# Shaping a minibinder against a bacterial transferase

The target is a bacterial transferase, or possibly one domain of it: MGNNCVFTNTNIGNYCSISSNVEIISGTHPTRNYVSTHPVFYSKETPLRFSYVNFTSFNEHKLTEEGHSLDIGNDVWIGNHVCILEGVTIGDGAIIAAGSMVVKDVAPYSIVGGVPAKLIRKRFSDTEISKLQQLKWWFWSQEKIKENLENFSNILDFLEVYTKSNA

The starting binder has 77 residues: DRVRRTYRVIIEADFAANTVEVRAYDKNDRRVTVPATWERLPNGDVRLTIGENVITLKANPEGPGQHHIQLPLKVPQ

Predicted structure:
């Protein structure tokens, strides 16, 4: 009865805003090459406490490259009633619209939505995104952030200040 | 038969001080106690267990840092 957990084995970065009723959807069945999707044909242990096989031949759980059920980057906003498939990575700065079903990785600074979630748009230009990912402001000290709060209101002002060398 | 409720959970970690604070609030913003433990992993990350939730905070590769995370979590009463 672990399917009521909101976040199991999840990596979460800094400055995320995650709304209520977000759920990770775990468990999958083979849909290619296996004749049946029923676990008695490929899993030693099943919810029925019964199996035709003595070993598991299909991995029912997908993990991210880092070994987590879900990787959430920094500065991510996830809306209410979002479902996320196990094994997904959500990139820095991404936005997941409320009510979405996320079934694959979300690129950094992408706004996605729908069932299944699709790209709506990027938050910034590719150049701006690249600069933000190099700056990694989410790792700045609280003092540095506080000293520079005024610049957080406009991406162009922010990047002008922090990508200009001390000329 | 446990009832699970959703609380607003605030996690504040200071990797330099090696401290983690977990605070939980009900819908009326009243503080509630939730079962929470944490450990520092060999790679420097922090793994939190809050009820049935397992959350990893990745160590800051550019030095000591602070994490501030707020999210709703379902926790057994």
């Amino acid at each position: 009865m672990g399917n009521n957990c909101v976040f199991t084995n999840t990596n979460i970065g800094n400055y995320c805003s995650i709304s209520s009723n977000v759920e990770i959807i775990s468990g999958t069945h083979p849909t290619r090459n296996y004749v049946s999707t029923h676990p008695v044909f490929y899993s030693k242990e099943t919810p029925l406490r019964f199996s035709y096989v003595n070993f598991t031949s299909f991995n029912e759980h997908k993990l991210t490259e880092e070994g987590h059920s879900l990787d959430i980057g920094n500065d991510v906003w996830i809306g209410n009633h979002v479902c996320i498939l196990e094994g997904v990575t959500i990139g820095d700065g991404a936005i997941i619209a409320a009510g979405s079903m996320v079934v694959k990785d979300v690129a950094p600074y992408s706004i996605v939505g729908g069932v299944p979630a699709k790209l709506i748009r990027k938050r910034f230009s590719d150049t701006e995104i690249s600069k933000l990912q190099q700056l990694k402001w989410w790792f700045w000290s609280q003092e540095k952030i506080k000293e520079n709060l005024e610049n957080f209101s406009n991406i162009l002002d922010f990047l002008e200040v922090y990508t200009k060398s001390n000329a | 038969d446990r009832v699970r409720r959703t609380y607003r959970v605030i996690i504040e970690a200071d990797f330099a001080a090696n401290t983690v604070e977990v605070r939980a609030y009900d819908k009326n913003d009243r503080r509630v106690t939730v079962p929470a433990t944490w450990e520092r992993l060999p790679n420097g990350d922090v793994r939190l267990t809050i009820g049935e939730n397992v959350i990893t905070l990745k160590a800051n590769p550019e030095g000591p840092g602070q994490h501030h995370i707020q999210l709703p979590l379902k926790v057994p009463q």

The site centres on target residues V6 to S20, mostly loop, with a short strand from T10 to I12. Binder strand 5 pairs with this stretch through the backbone of V54 and T56. Strand 6 sets side chains against target F7, I12 and I18, and the loop between the strands reaches target F139.

Every structure and binding outcome here is predicted, and none has been measured. Each candidate is built on and compared with the template, the best design so far. Substitutions always refer to the binder.

## L73F

Binder L73 rests against target F7. With phenylalanine there, the candidate underperforms in silico. The model cannot place it reliably, so crowding by the larger ring is only a guess.

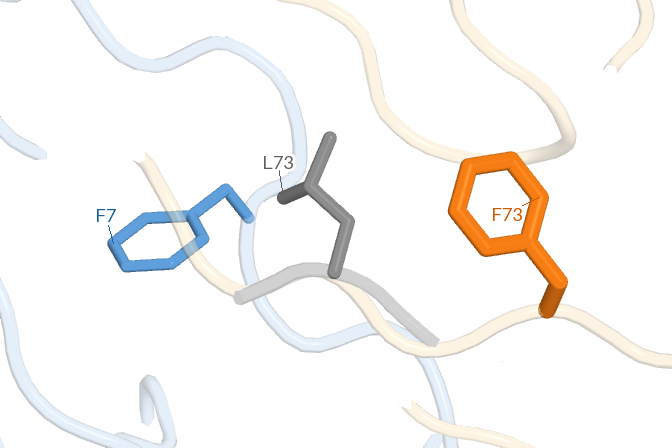
L73F overlaid on the template's pose near target F7, with the old side chain gray, the new one orange and the target blue. Dashes in these pictures mark polar contacts in a single prediction; some don't hold up in repeat predictions, and the text doesn't count them.

## E52R, V54F and E62Q

Binder V54 pairs with the backbone of target F7, N9 and T10, while E52 grazes target C5 and T8, and E62 grazes target K136. The candidate is predicted to bind more weakly. No dependable pose emerges, and neither the added ring nor the charge changes can be singled out.

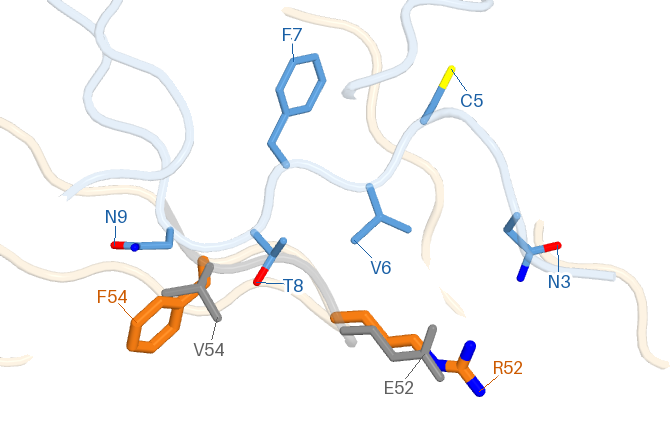
V54F and E52R beside target N3 and C5 through N9.

## R23E, Q70G and K74V

Binder R23 has no lasting target contact, Q70 brushes target C16 and I18, and K74 lies against target V6. This set is less likely to bind, by the model, and its placement is uncertain. Glycine may loosen strand 6, though the other substitutions could equally be responsible.

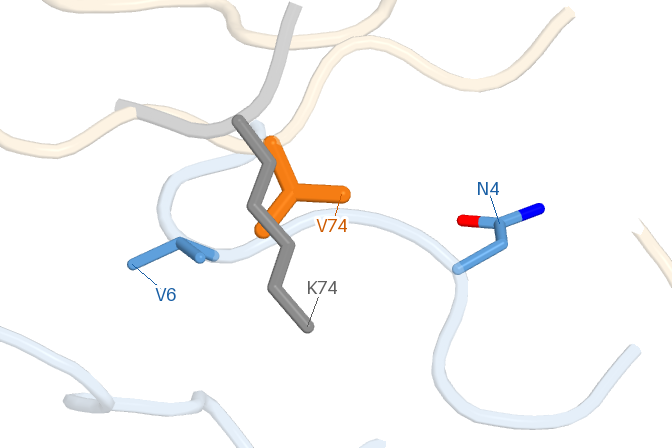
K74V near target N4 and V6.

## Q66E, H67Y and Q70D

Binder Q66 skims target N14 and Q142, H67 sits against target N14, and Q70 brushes target C16 and I18. The combination is predicted to bind more tightly and becomes the template.

Binder E66 now hydrogen-bonds through its backbone to target N14, and Y67 covers both target G13 and N14. Binder D70 only grazes target C16. A better-seated start to strand 6 may explain the gain, but the credit belongs to the set.

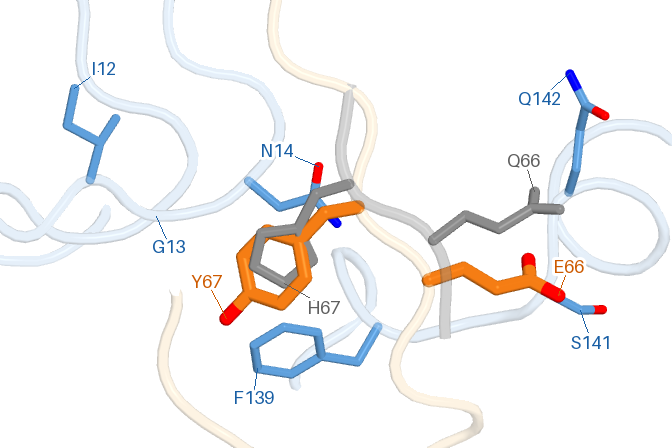
H67Y and Q66E among target I12, G13, N14, F139, S141 and Q142.

## I55L and P72F

Binder I55 contacts target I12, and P72 lies against target I18 and S19. The pair outperforms in silico and is carried forward.

Binder L55 reaches target F7 and T10 as well as I12. Binder F72 makes a backbone hydrogen bond with target I18 and rests on S19 and S20, while binder H68 gains backbone pairing with target Y15. Proline has no amide hydrogen, so replacing it plausibly lets strand 6 pair more fully, although leucine may contribute too.

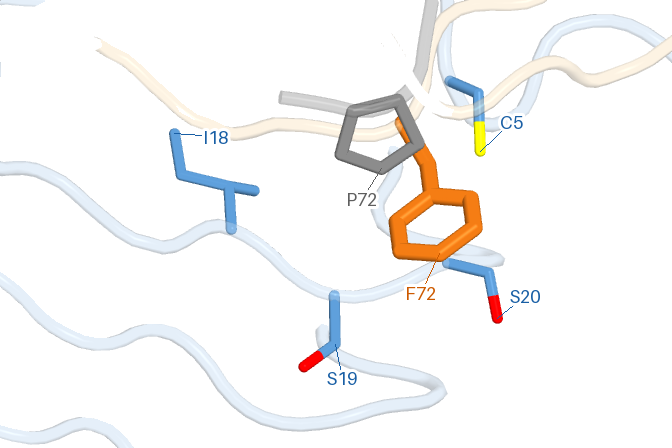
P72F beside target C5, I18, S19 and S20.

## L57Y and Y67G

Binder L57 lightly touches target I12, and Y67 covers target G13 and N14. Together the substitutions are predicted to be tolerated, without a gain, so the template stays.

Binder G67 keeps little contact, but Y57 now lies against target N14 and hydrogen-bonds to it. One tyrosine may be standing in for the other.

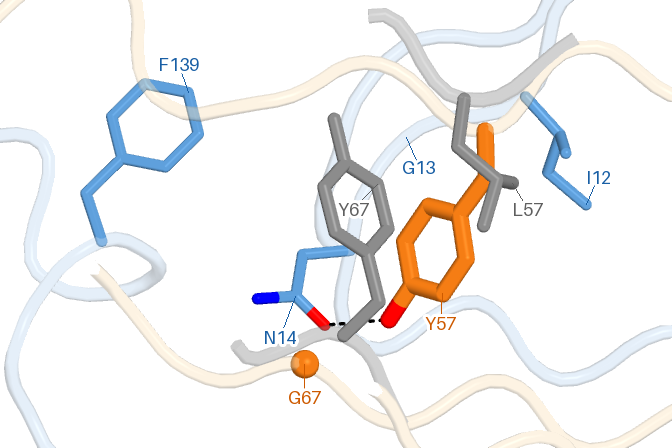
Y67G and L57Y near target I12, G13, N14 and F139.

## E52D, I69T and L73R

Binder E52 grazes target V6, F7 and T8, I69 contacts target I12, and L73 contacts target F7. The candidate is predicted to bind far more weakly.

Binder D52 remains peripheral. Binder T69 keeps target I12 and adds hydrogen bonds to the backbone of G13, Y15 and C16. Binder R73 leaves target F7 to bond with S17 and I18, and binder F72 loses target S19 and S20. The new polar bonds probably fail to repay lost hydrophobic packing, though no substitution is isolated.

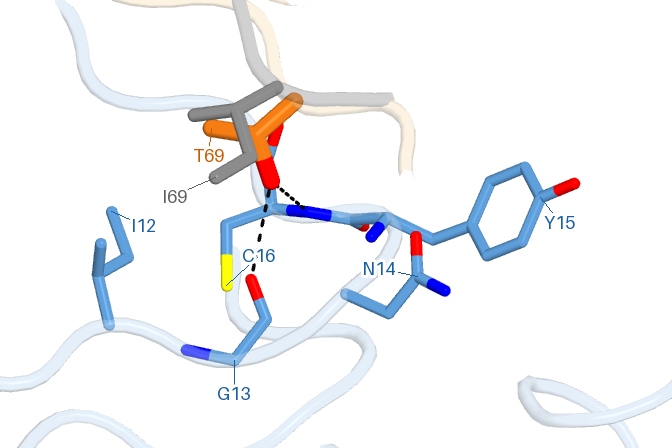
I69T beside target I12 through C16.

## N53L, Y67N and D70W

Binder N53 hydrogen-bonds to the backbone of target F7, Y67 covers target G13 and N14, and D70 by now pairs with the backbone of target C16 and I18. By the model, this set is much less likely to bind. There is no trustworthy pose to inspect. Leucine cannot make asparagine's side-chain hydrogen bond and tryptophan adds considerable bulk, so either might contribute.

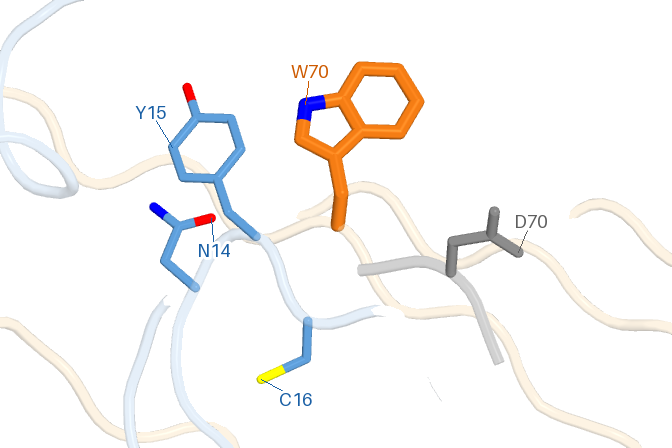
D70W overlaid on the template's pose near target N14, Y15 and C16.

## Y25F

Binder Y25, on strand 2, makes no consistent contact with the target. Removing its hydroxyl leaves predicted binding about level, and the template is kept. Binder F25 likewise stays clear of the interface.

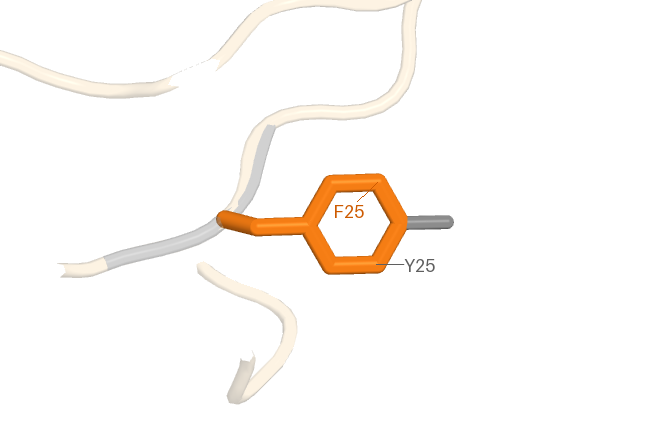
Y25F, with no target residue close enough to draw.

## L71F

Binder L71 lies against target F7 and I18. Phenylalanine is predicted to be tolerated but is not adopted. The ring also reaches target I12, while binder L55 loses target F7, suggesting that packing is redistributed within the same hydrophobic patch.

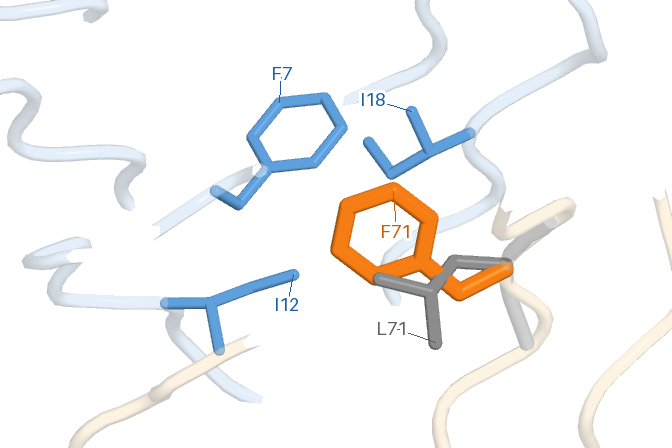
L71F among target F7, I12 and I18.

## Y67Q and H68R

Binder Y67 covers target G13 and N14. Binder H68 hydrogen-bonds to target N14, Y15 and Q142, also resting against the latter two. The candidate underperforms badly in silico.

Binder Q67 holds only target N14, and R68 only target Y15. Trading both rings for flexible chains may unseat this end of the strand, although their effects cannot be separated.

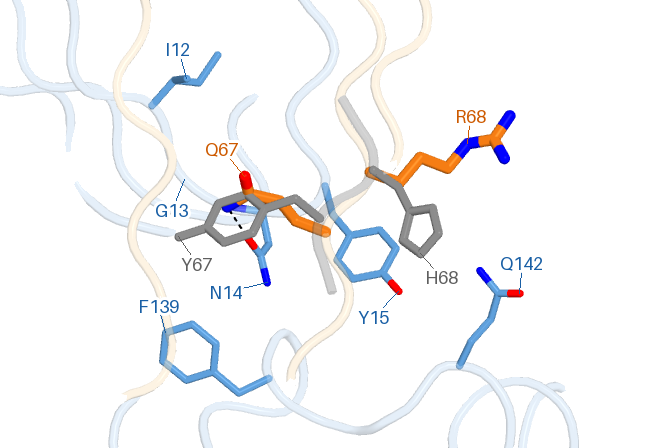
H68R and Y67Q near target I12 through Y15, F139 and Q142.

## Y67H, I69V and F72V

Binder Y67 covers target G13 and N14, I69 contacts target I12, and F72 pairs with target I18 beside S19 and S20. Predicted binding is essentially unchanged, so the template stands.

Binder H67 keeps tyrosine's contacts and hydrogen-bonds to the backbone of target I12, G13 and N14. Binder V69 and V72 preserve their predecessors' contacts. This suggests that position 72 needs an available backbone amide more than an aromatic ring.

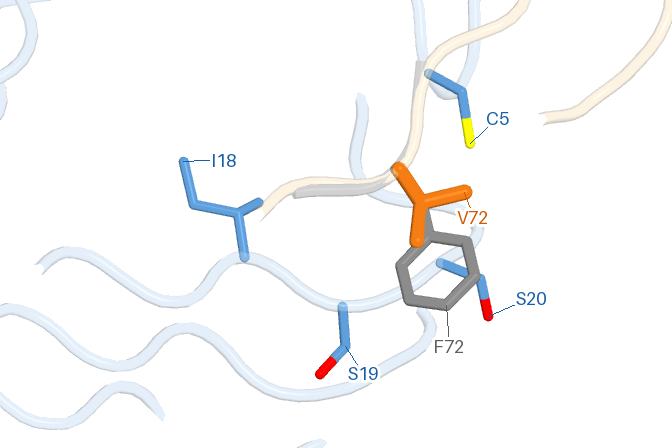
F72V beside target C5, I18, S19 and S20.

## E52H and L55K

Binder E52 skims target V6, F7 and T8, while L55 nestles against target F7, T10 and I12. The pair is predicted to be severely damaging, and the model finds no convincing arrangement. Burying lysine's charge in a hydrophobic patch is a likely cost, though histidine may share the blame.

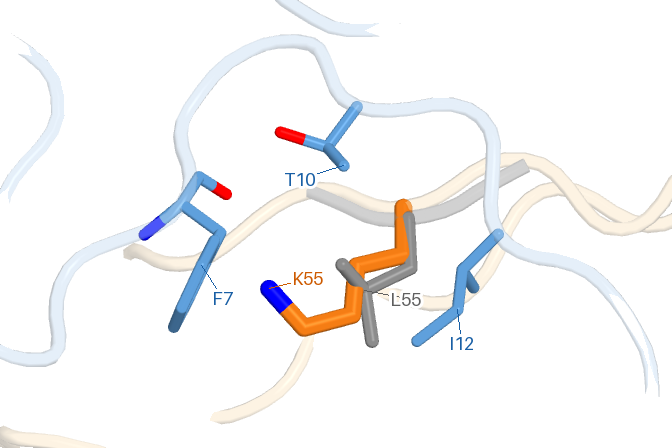
L55K overlaid on the template's pose near target F7, T10 and I12.

## E12D

Binder E12, on strand 1, has no persistent target contact. Shortening it is predicted to be advantageous, and this candidate becomes the template.

Binder D12 makes no stable contact either. Nearby, binder E66 settles against target Q142 as binder H68 loses its hydrogen bond to that residue. The contacts do not clearly explain the gain, which may be indirect.

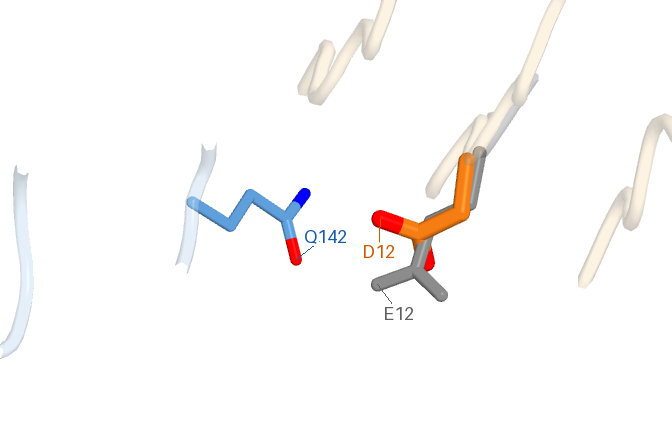
E12D with target Q142.

## E52K

Binder E52 brushes target N3, V6 and T8. With its charge reversed, the candidate is predicted to bind more weakly.

Binder K52 still only grazes the target, at V6, F7 and T8. Farther off, binder E66 loses its hydrogen bond to target Q142 and H68 regains one. The contacts offer no clear cause, and charge alone may not be the answer, since aspartate here also appears in a candidate that underperforms.

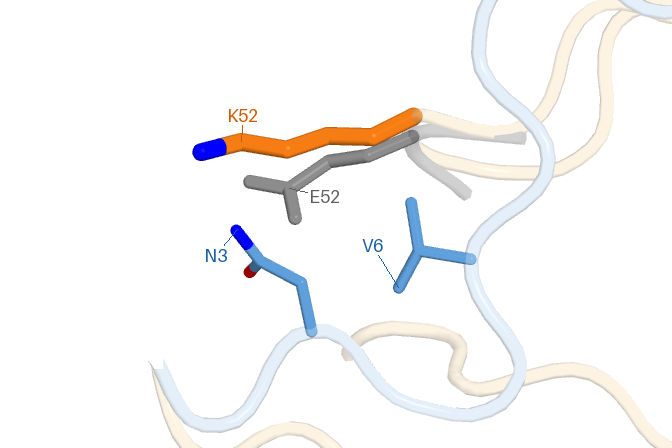
E52K near target N3 and V6.

## V54I

Binder V54 pairs with the backbone of target F7, N9 and T10. Isoleucine performs about equally in silico and is not kept. It retains the bonds to target F7 and T10, though not N9, consistent with either β-branched residue supporting the strand.

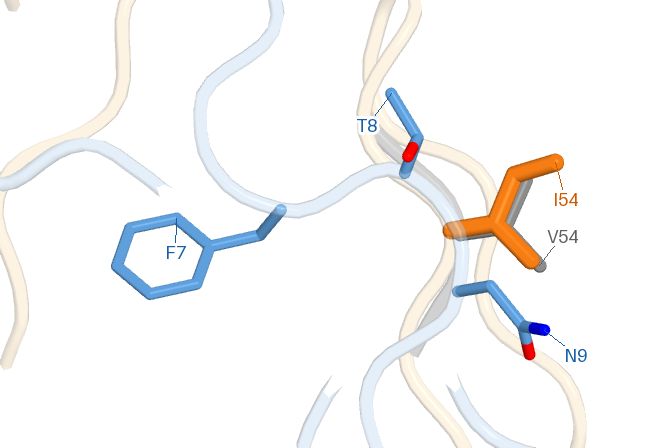
V54I beside target F7, T8 and N9.

## L57D

Binder L57 makes only glancing contact with target I12. Aspartate makes the candidate far less likely to bind, by the model, and leaves its pose unresolved. Since tyrosine is tolerated here alongside Y67G, the position may need a large, mostly nonpolar side chain, perhaps to support the binder's own fold.

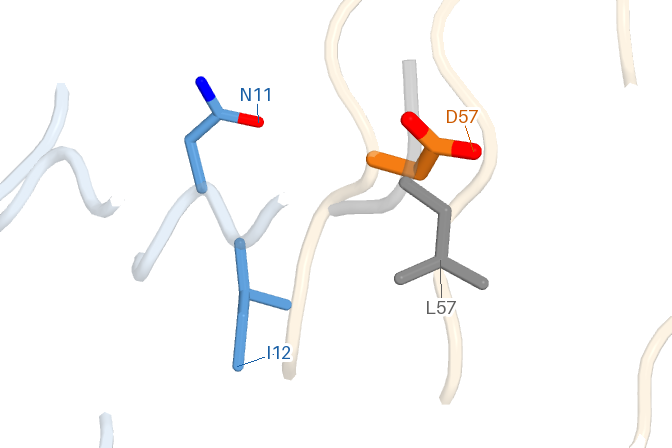
L57D overlaid on the template's pose near target N11 and I12.

## What this target wants

The best design carries E12D, I55L, Q66E, H67Y, Q70D and P72F: DRVRRTYRVIIDADFAANTVEVRAYDKNDRRVTVPATWERLPNGDVRLTIGENVLTLKANPEGPGEYHIDLFLKVPQ

It is predicted to bind far more tightly than the starting binder, and its modelled interface is confident.

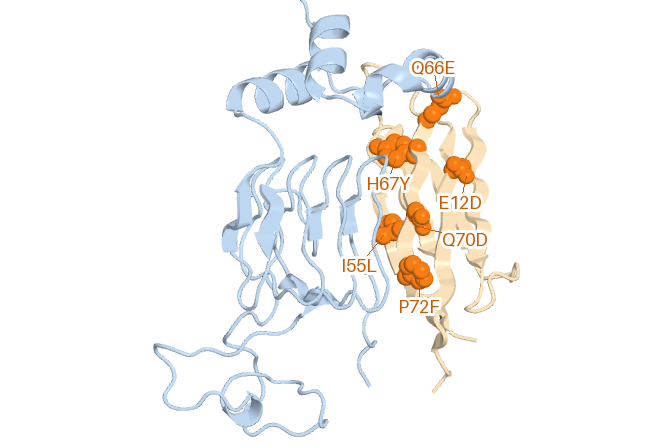
The final complex, with the target pale blue, the binder pale orange and side chains that differ from the start as orange spheres.

The predictions favor backbone pairing along two binder strands. Binder V54 and T56 pair with the target between F7 and I12, while H68, D70 and F72 pair with target Y15, C16 and I18. Valine or isoleucine suits position 54, and position 72 appears to want a residue with a backbone amide hydrogen, such as phenylalanine or valine.

They also favor hydrophobic side chains at binder positions 55, 69, 71 and 73, covering target F7, I12 and I18. Position 71 accepts phenylalanine, whereas 73 does better with leucine. Around target G13, N14 and Y15, the favored designs keep histidine at binder 68 and a ring at 67 or 57. At the edges, they retain binder N53, bonded to the backbone of target F7, and E62, which forms a salt bridge with target K136 in the final model.

The predictions argue against charged or polar residues in the hydrophobic patch, aspartate at binder 57, lysine at 52 and replacing both rings at 67 and 68 with flexible chains. They also favor aspartate at binder 12, so even positions with little or no target contact deserve attention.